Side-chain substitutions in a minibinder against a Pseudomonas DUF6966 protein

The starting design is a 63-residue minibinder that rests its second and third helices, and the loop between them, against a DUF6966 domain-containing protein from Pseudomonas. All structures and binding outcomes here are computed predictions, not laboratory measurements.

Target sequence: MTFSDTFTSLEFRFSLGNETSTNRRYLSIPVSNGLVDYEEHYAIEDAHFDAWMLEPSAALPMVIRCRRRQMDHALMIAPGANRGASGERGFSVAEIATIMERIAALLRDGHCPSWADGIEAQRARLSHSSDEVRRNILGMYGGMGSICDLVLYSDGVLLRQATDELHELLGWLHEWGSSRCRSGLAPR

Starting binder sequence: GVDEVFKEIKRRLKELGVPLTPIVQKAIKKFRERYERNTYKNPELFIQAVVKKLKEIYEEIRQ

This is the structural model for those sequences.
């Protein structure tokens, strides 16, 4: 197999490219096993390749799932015994801002504008007051009727896919809000 | 460089009958910023994707 990168996002640390023998499109992430740094390559659809090349932030959920080994079914090379891991344990400011932006968009599509406004207000404060933002975000998850209880509808119809996406993103946002003394590790 | 990439994009839009309306020009500016902020080792693939997307944007607005 010969992997040829055509696009690299420095901000989100992934590449897109083509495997030349099969003409398959891929997304790749950097990993390390302590001895070598290399990349893991995940097969993707042509439509995702095109869309993510134009809007790299849209690939972020896939990148996060790959880092968490939740996309092993799409690996183009089976991992060996000494499999490398992503060095990233938390979310960068750019990543969490992207997650918040997508959450707000889903909330607006599901006609929850008050929740969307709250998320957007916190996203706007990230660069100035990240500890305050963390506390305010965690406050949204408490009790019955909290943000994590939401189910999204449009015209009385359940938006199942949007609701599932919302809850995955809310889970990652909660992890970020709960993290302690790890801001210096975010770019990793 | 980037100027040649966007010159070619505009040329292909003209061939497809897609005018440079204010909405199309705003989208071109956004894609230029993305080209400049990221690494595109195959400019032809980027050009093809952008032209296709801009044609879709134009056609959606016309309806």
């Amino acid at each position: 197999m010969t992997f040829s990168d055509t696009f690299t996002s420095l901000e989100f640390r992934f590449s897109l490219g083509n495997e030349t023998s099969t003409n398959r499109r891929y997304l790749s992430i950097p990993v390390s096993n302590g001895l070598v740094d290399y990349e893991e390559h995940y097969a993707i659809e042509d439509a995702h390749f095109d869309a993510w090349m134009l809007e790299p932030s849209a690939a972020l959920p896939m990148v996060i799932r790959c880092r968490r080994r939740q996309m092993d079914h799409a690996l183009m090379i089976a991992p060996g015994a000494n499999r490398g891991a992503s060095g990233e344990r938390g979310f960068s400011v750019a990543e969490i801002a992207t997650i918040m932006e997508r959450i707000a968009a889903l909330l607006r599509d599901g006609h929850c504008p008050s929740w969307a406004d709250g998320i957007e207000a916190q996203r706007a404060r990230l660069s100035h007051s990240s500890d305050e933002v963390r506390r305010n975000i965690l406050g949204m998850y408490g009790g019955m009727g909290s943000i994590c209880d939401l189910v999204l509808y449009s015209d009385g119809v359940l938006l199942r896919q949007a609701t599932d996406e919302l809850h995955e993103l809310l889970g990652w946002l909660h992890e970020w809000g709960s993290s302690r003394c790890r801001s210096g590790l975010a770019p990793r | 460089g980037v100027d040649e990439v966007f010159k070619e994009i505009k040329r292909r839009l003209k061939e497809l009958g897609v005018p440079l309306t204010p909405i199309v020009q705003k989208a071109i500016k956004k894609f230029r910023e993305r080209y400049e902020r990221n690494t595109y080792k195959n400019p032809e693939l980027f050009i093809q994707a952008v032209v296709k997307k801009l044609k879709e944007i134009y056609e959606e607005i016309r309806q």

The binder's loop runs along a target strand, where T39 and K41 form backbone hydrogen bonds with target T8 and T6. Binder Y40 lies against target F7 and M53, while F31, F46, A49 and K53 of the binder gather around target L54. Each design below is compared with the reference, the best design up to that point, and all substitutions are in the binder.

The first design carries R34->Y, and predicted binding is weaker. In the second helix, R34 forms a salt bridge with target E55 and a hydrogen bond to the backbone of target L54. Tyrosine lies against target L54, E55 and P56 but makes neither polar interaction, which suggests that packing alone is a poor exchange for them.

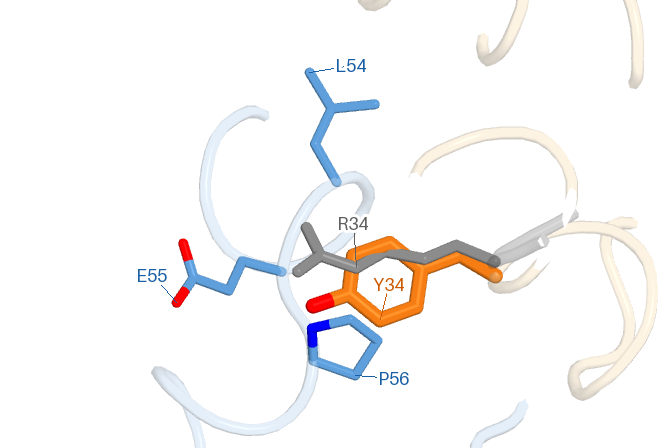
R34->Y beside target L54, E55 and P56, with the old side chain in gray, the new one in orange and target residues in blue. Each close-up shows one of several predicted models, with close polar atoms joined by dashes; the text goes by what most predictions agree on, which may be fewer bonds.

With A49->I in the third helix, computed binding goes up. Alanine reaches only target L54, whereas isoleucine also meets D50 and M53. Nearby, binder V50 takes over from F46 against target L54, and binder K41 gains contact with target D5. The larger hydrophobic side chain probably fills space that alanine leaves open. This design becomes the reference.

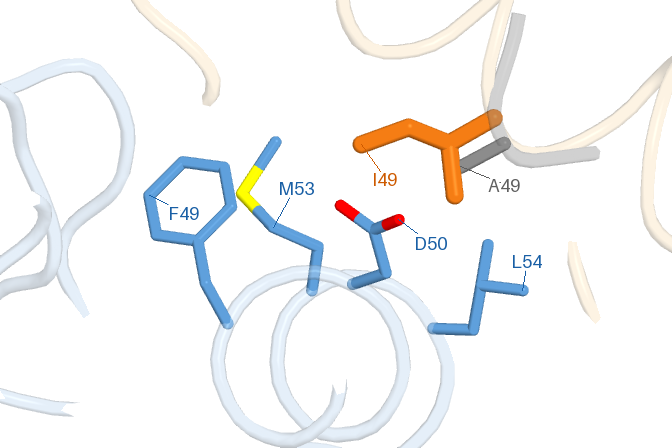
A49->I with target F49, D50, M53 and L54.

The pair L45->V + K53->R is predicted to be neutral. The shorter valine keeps contact with target F49 but loses T6 and M53, and arginine rests on target L54 as lysine does. Binder K41 gains a salt bridge with target D5, and binder I49 reaches target F49, so gains may offset losses. The reference is unchanged.

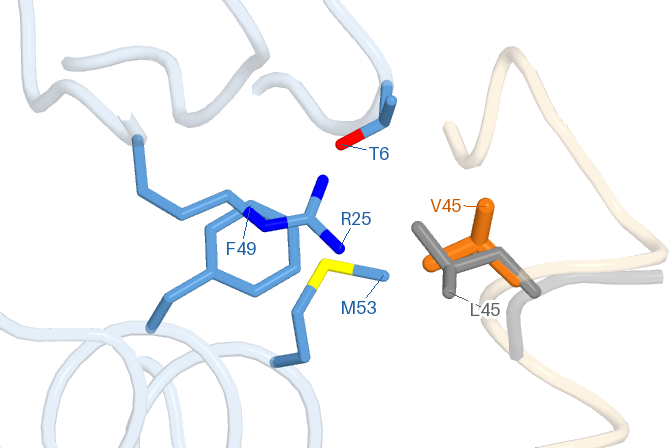
L45->V with target T6, R25, F49 and M53.

For F31->I + Y40->L, predicted affinity decreases sharply. In the reference, F31 touches target L54, while Y40 packs against target F7 and M53 and hydrogen bonds to the M53 backbone. The variant cannot be placed reliably on the target, so its contacts are unknown. Both substitutions exchange an aromatic ring for a smaller aliphatic group, and this design cannot separate their effects.

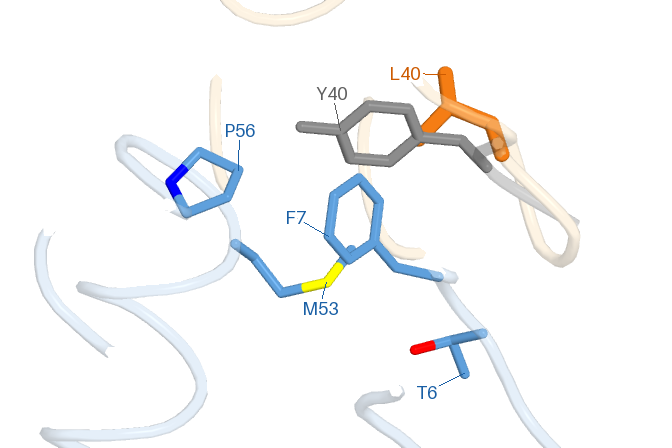
Y40->L with target T6, F7, M53 and P56.

The next design combines N38->L + K41->Q in the loop, and predicted binding is much weaker. Leucine keeps the contact with target F7 and adds P56. Glutamine preserves the lysine's contacts with target D5 and T6, and adds hydrogen bonds to T8 and the backbone of F7. These apparent gains do not explain the result, although the loss of a positive charge near target D5 may contribute.

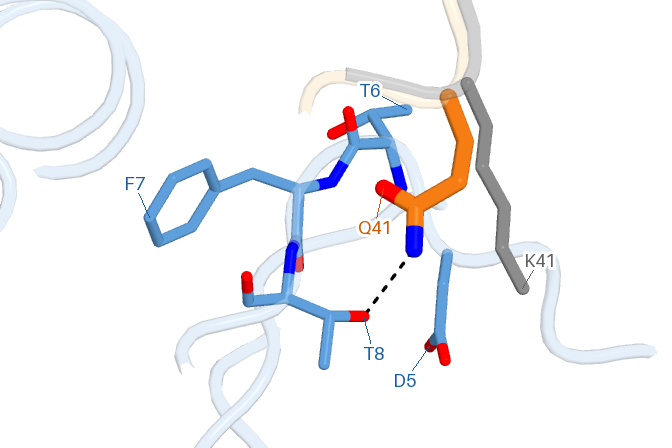
K41->Q with target D5, T6, F7 and T8.

R34->M + I49->Y is predicted to be strongly deleterious. No dependable bound arrangement emerges, leaving only the old contacts to reason from. Methionine cannot reproduce the arginine's salt bridge with target E55 or its hydrogen bond to the L54 backbone, and tyrosine may be too large for the space among target D50, M53 and L54. Either substitution, or both, could be responsible.

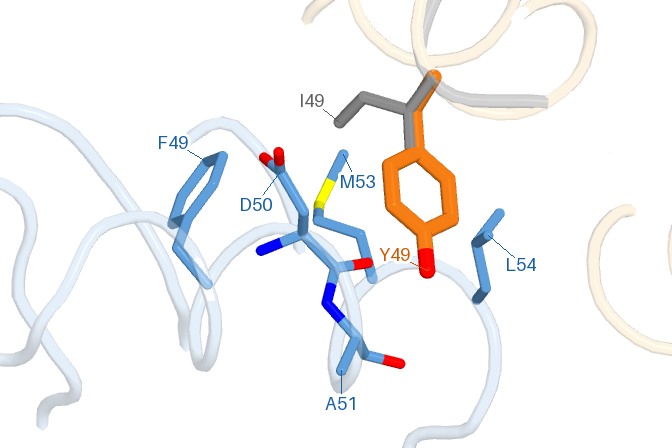
I49->Y, with the variant laid onto the earlier design's pose, beside target F49, D50, A51, M53 and L54.

With F31->W + I49->N, computed binding goes down steeply. Tryptophan stays against target L54 and adds a hydrogen bond to its backbone. Asparagine also touches L54 but gives up the isoleucine's contacts with target D50 and M53, and binder F46 replaces V50 against L54. A polar group in this largely hydrophobic site is a plausible cause, though the bulkier tryptophan cannot be excluded.

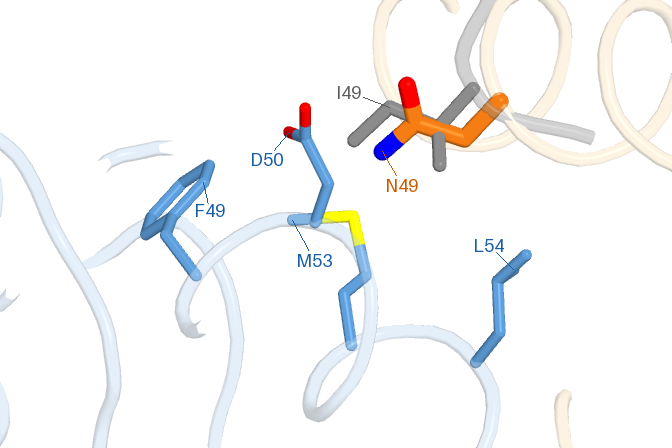
I49->N with target F49, D50, M53 and L54.

N38->F is a single substitution in the loop, and predicted binding is stronger. Where asparagine touches only target F7, phenylalanine spreads over F7, S9, F12 and P56, and binder K41 also gains a salt bridge with target D5. The target's aromatic rings and proline offer a nonpolar surface that probably suits a broad, flat side chain. F38 joins I49 in the new reference.

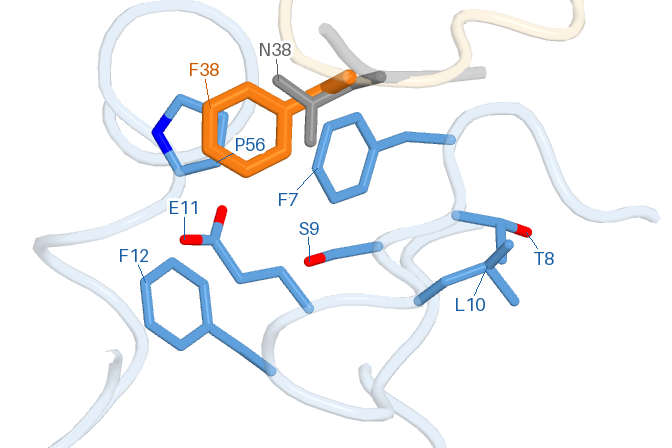
N38->F with target F7, T8, S9, L10, E11, F12 and P56.

In the design with F38->N + L45->I, predicted affinity decreases greatly. Position 38 again touches only target F7, and binder R37 loses a salt bridge with target E11. I45 keeps target F49 but loses T6 and M53, while binder I49 picks up target F49. Undoing the favorable phenylalanine presumably accounts for part of the loss, and the altered branching at position 45 may add to it.

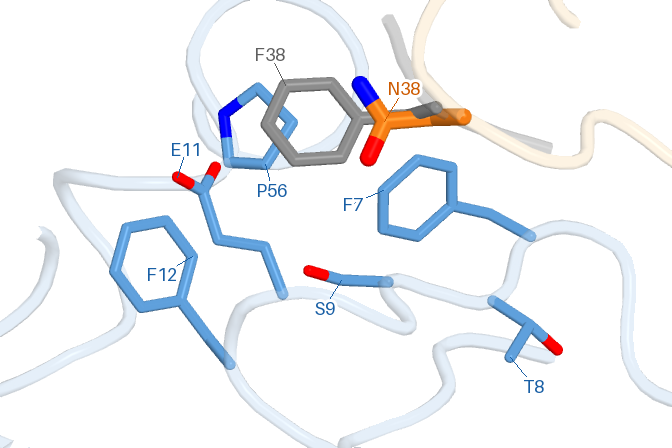
F38->N with target F7, T8, S9, E11, F12 and P56.

V50->L leaves computed binding about the same. Either side chain reaches target L54 from the third helix. Binder F46 regains contact with that leucine, while binder R34 loses its salt bridge with target E55. The extra carbon appears to offer no net advantage, and the reference keeps valine.

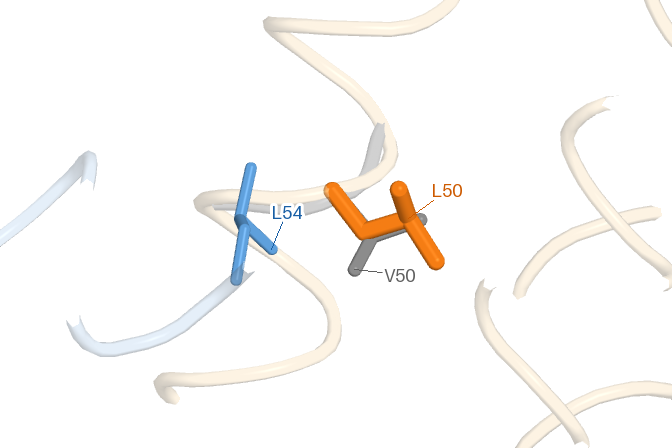
V50->L beside target L54.

F46->N, also in the third helix, makes predicted binding much weaker. The phenylalanine only grazes target M53, and asparagine has no persistent contact with the target, so direct contacts hardly explain so large an effect. However, the neighboring binder residue L45 also loses its contact with target M53. The ring may therefore support the binder's own packing and hold other side chains in position.

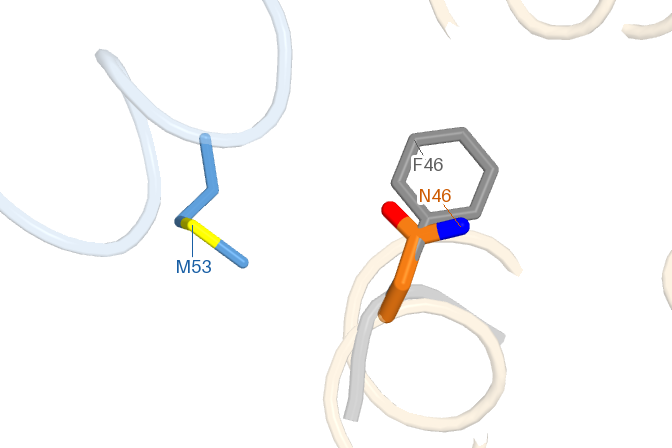
F46->N beside target M53.

The loop substitution N42->L is predicted to be deleterious. Both residues touch target T6, but the main-chain hydrogen bond between position 42 and T6 disappears with leucine. Because that bond involves no side-chain atoms, the effect is probably indirect: a small polar residue may favor the loop shape that lines up with the target strand.

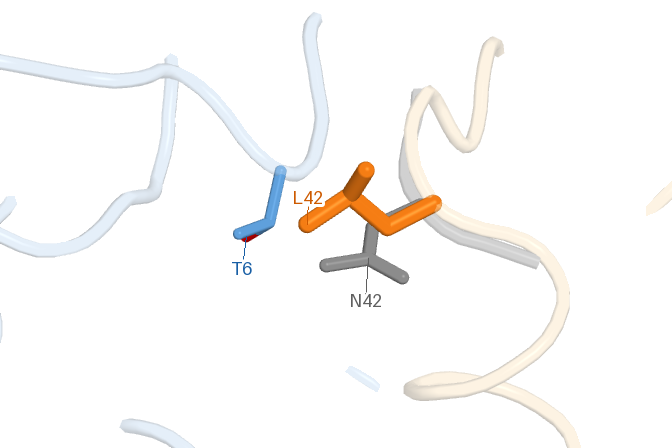
N42->L beside target T6.

With R34->N + N42->D, predicted affinity increases. N34 gives up the arginine's salt bridge but hydrogen bonds to target E55 and the backbone of L54, and rests against P56. Binder K30 now supplies the salt bridge with E55. D42, similar in shape to asparagine, retains both the packing and the backbone hydrogen bond with target T6. The visible changes center on position 34, but neither substitution is tested alone, so the gain belongs to the pair. Both are carried into the reference.

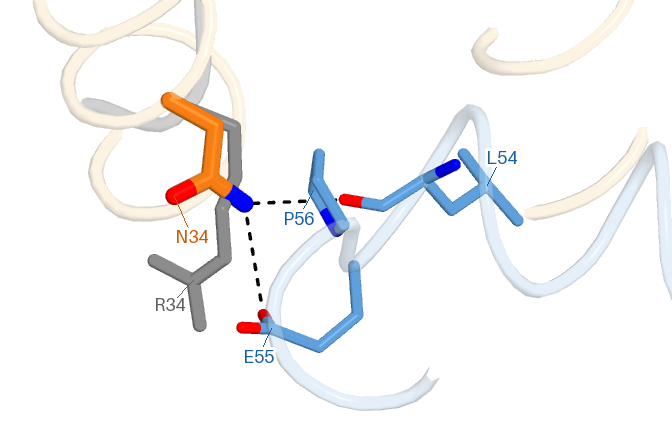
R34->N with target L54, E55 and P56.

When Y40->L is made alone, computed binding goes down sharply. Leucine only brushes target T6 and M53, losing the tyrosine's packing against F7 and its hydrogen bond to the M53 backbone. Binder N34 also loses its hydrogen bond to target E55, and binder L45 parts from target M53. Tyrosine thus appears to anchor the surrounding interface, and its removal may have been enough to explain the earlier loss with F31->I + Y40->L.

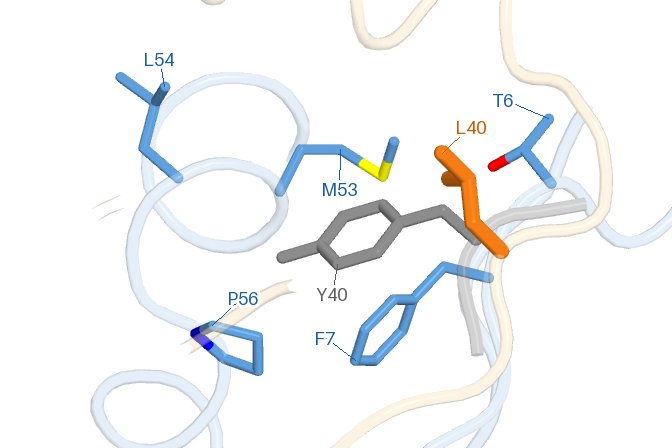
Y40->L with target T6, F7, M53, L54 and P56.

For K30->Y in the second helix, predicted binding is far weaker. The lysine forms the reference's salt bridge with target E55, which an uncharged tyrosine cannot do. The variant's position on the target is too uncertain for new contacts to be read. The charge probably matters now that position 34 is neutral, although the bulk of the ring could also interfere.

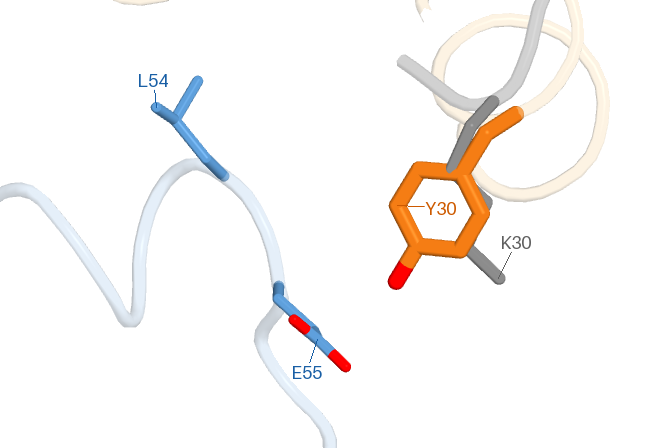
K30->Y with target L54 and E55.

The best design overall carries R34->N + N38->F + N42->D + A49->I. Its predicted binding is much stronger than that of the starting design, and its interface is modelled with confidence.

Final binder sequence: GVDEVFKEIKRRLKELGVPLTPIVQKAIKKFRENYERFTYKDPELFIQIVVKKLKEIYEEIRQ

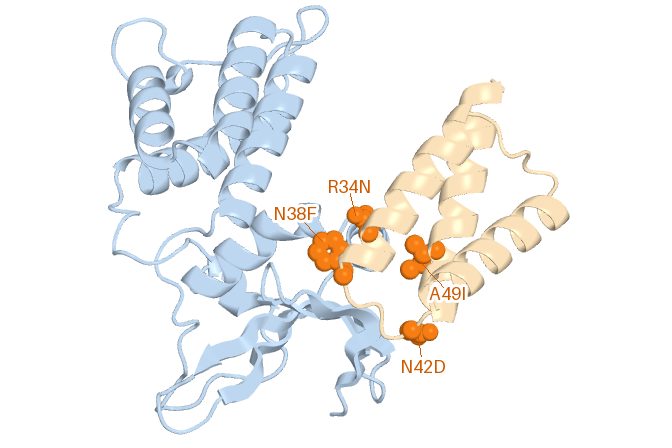
The whole final complex, with the target in pale blue, the binder in pale orange and the side chains that differ from the start as orange spheres.

Against this target, the predictions favor a binder that covers the hydrophobic surface around target M53 and L54 while pairing its loop backbone with target T6 and T8. In the loop, they favor phenylalanine at position 38 for the patch formed by target F7, F12 and P56, tyrosine at 40 for both packing and a hydrogen bond, and a small polar residue, asparagine or aspartate, at 42. In the helices, they favor a medium-sized hydrophobic side chain such as isoleucine at 49, with F31 and L45 alongside and F46 retained despite its slight direct contact. Near target E55, they favor a positive charge and a hydrogen bond donor, supplied by binder K30 and N34.

Conservative substitutions are predicted to be tolerated at binder position 50, and at 45 and 53 as the valine and arginine pair, but bring no gain. The predictions disfavor tyrosine at 30 or 34, leucine at 40 or 42, and asparagine at 46. Bulky aromatic or polar residues at 49 also look unfavorable, though that evidence comes only from paired substitutions.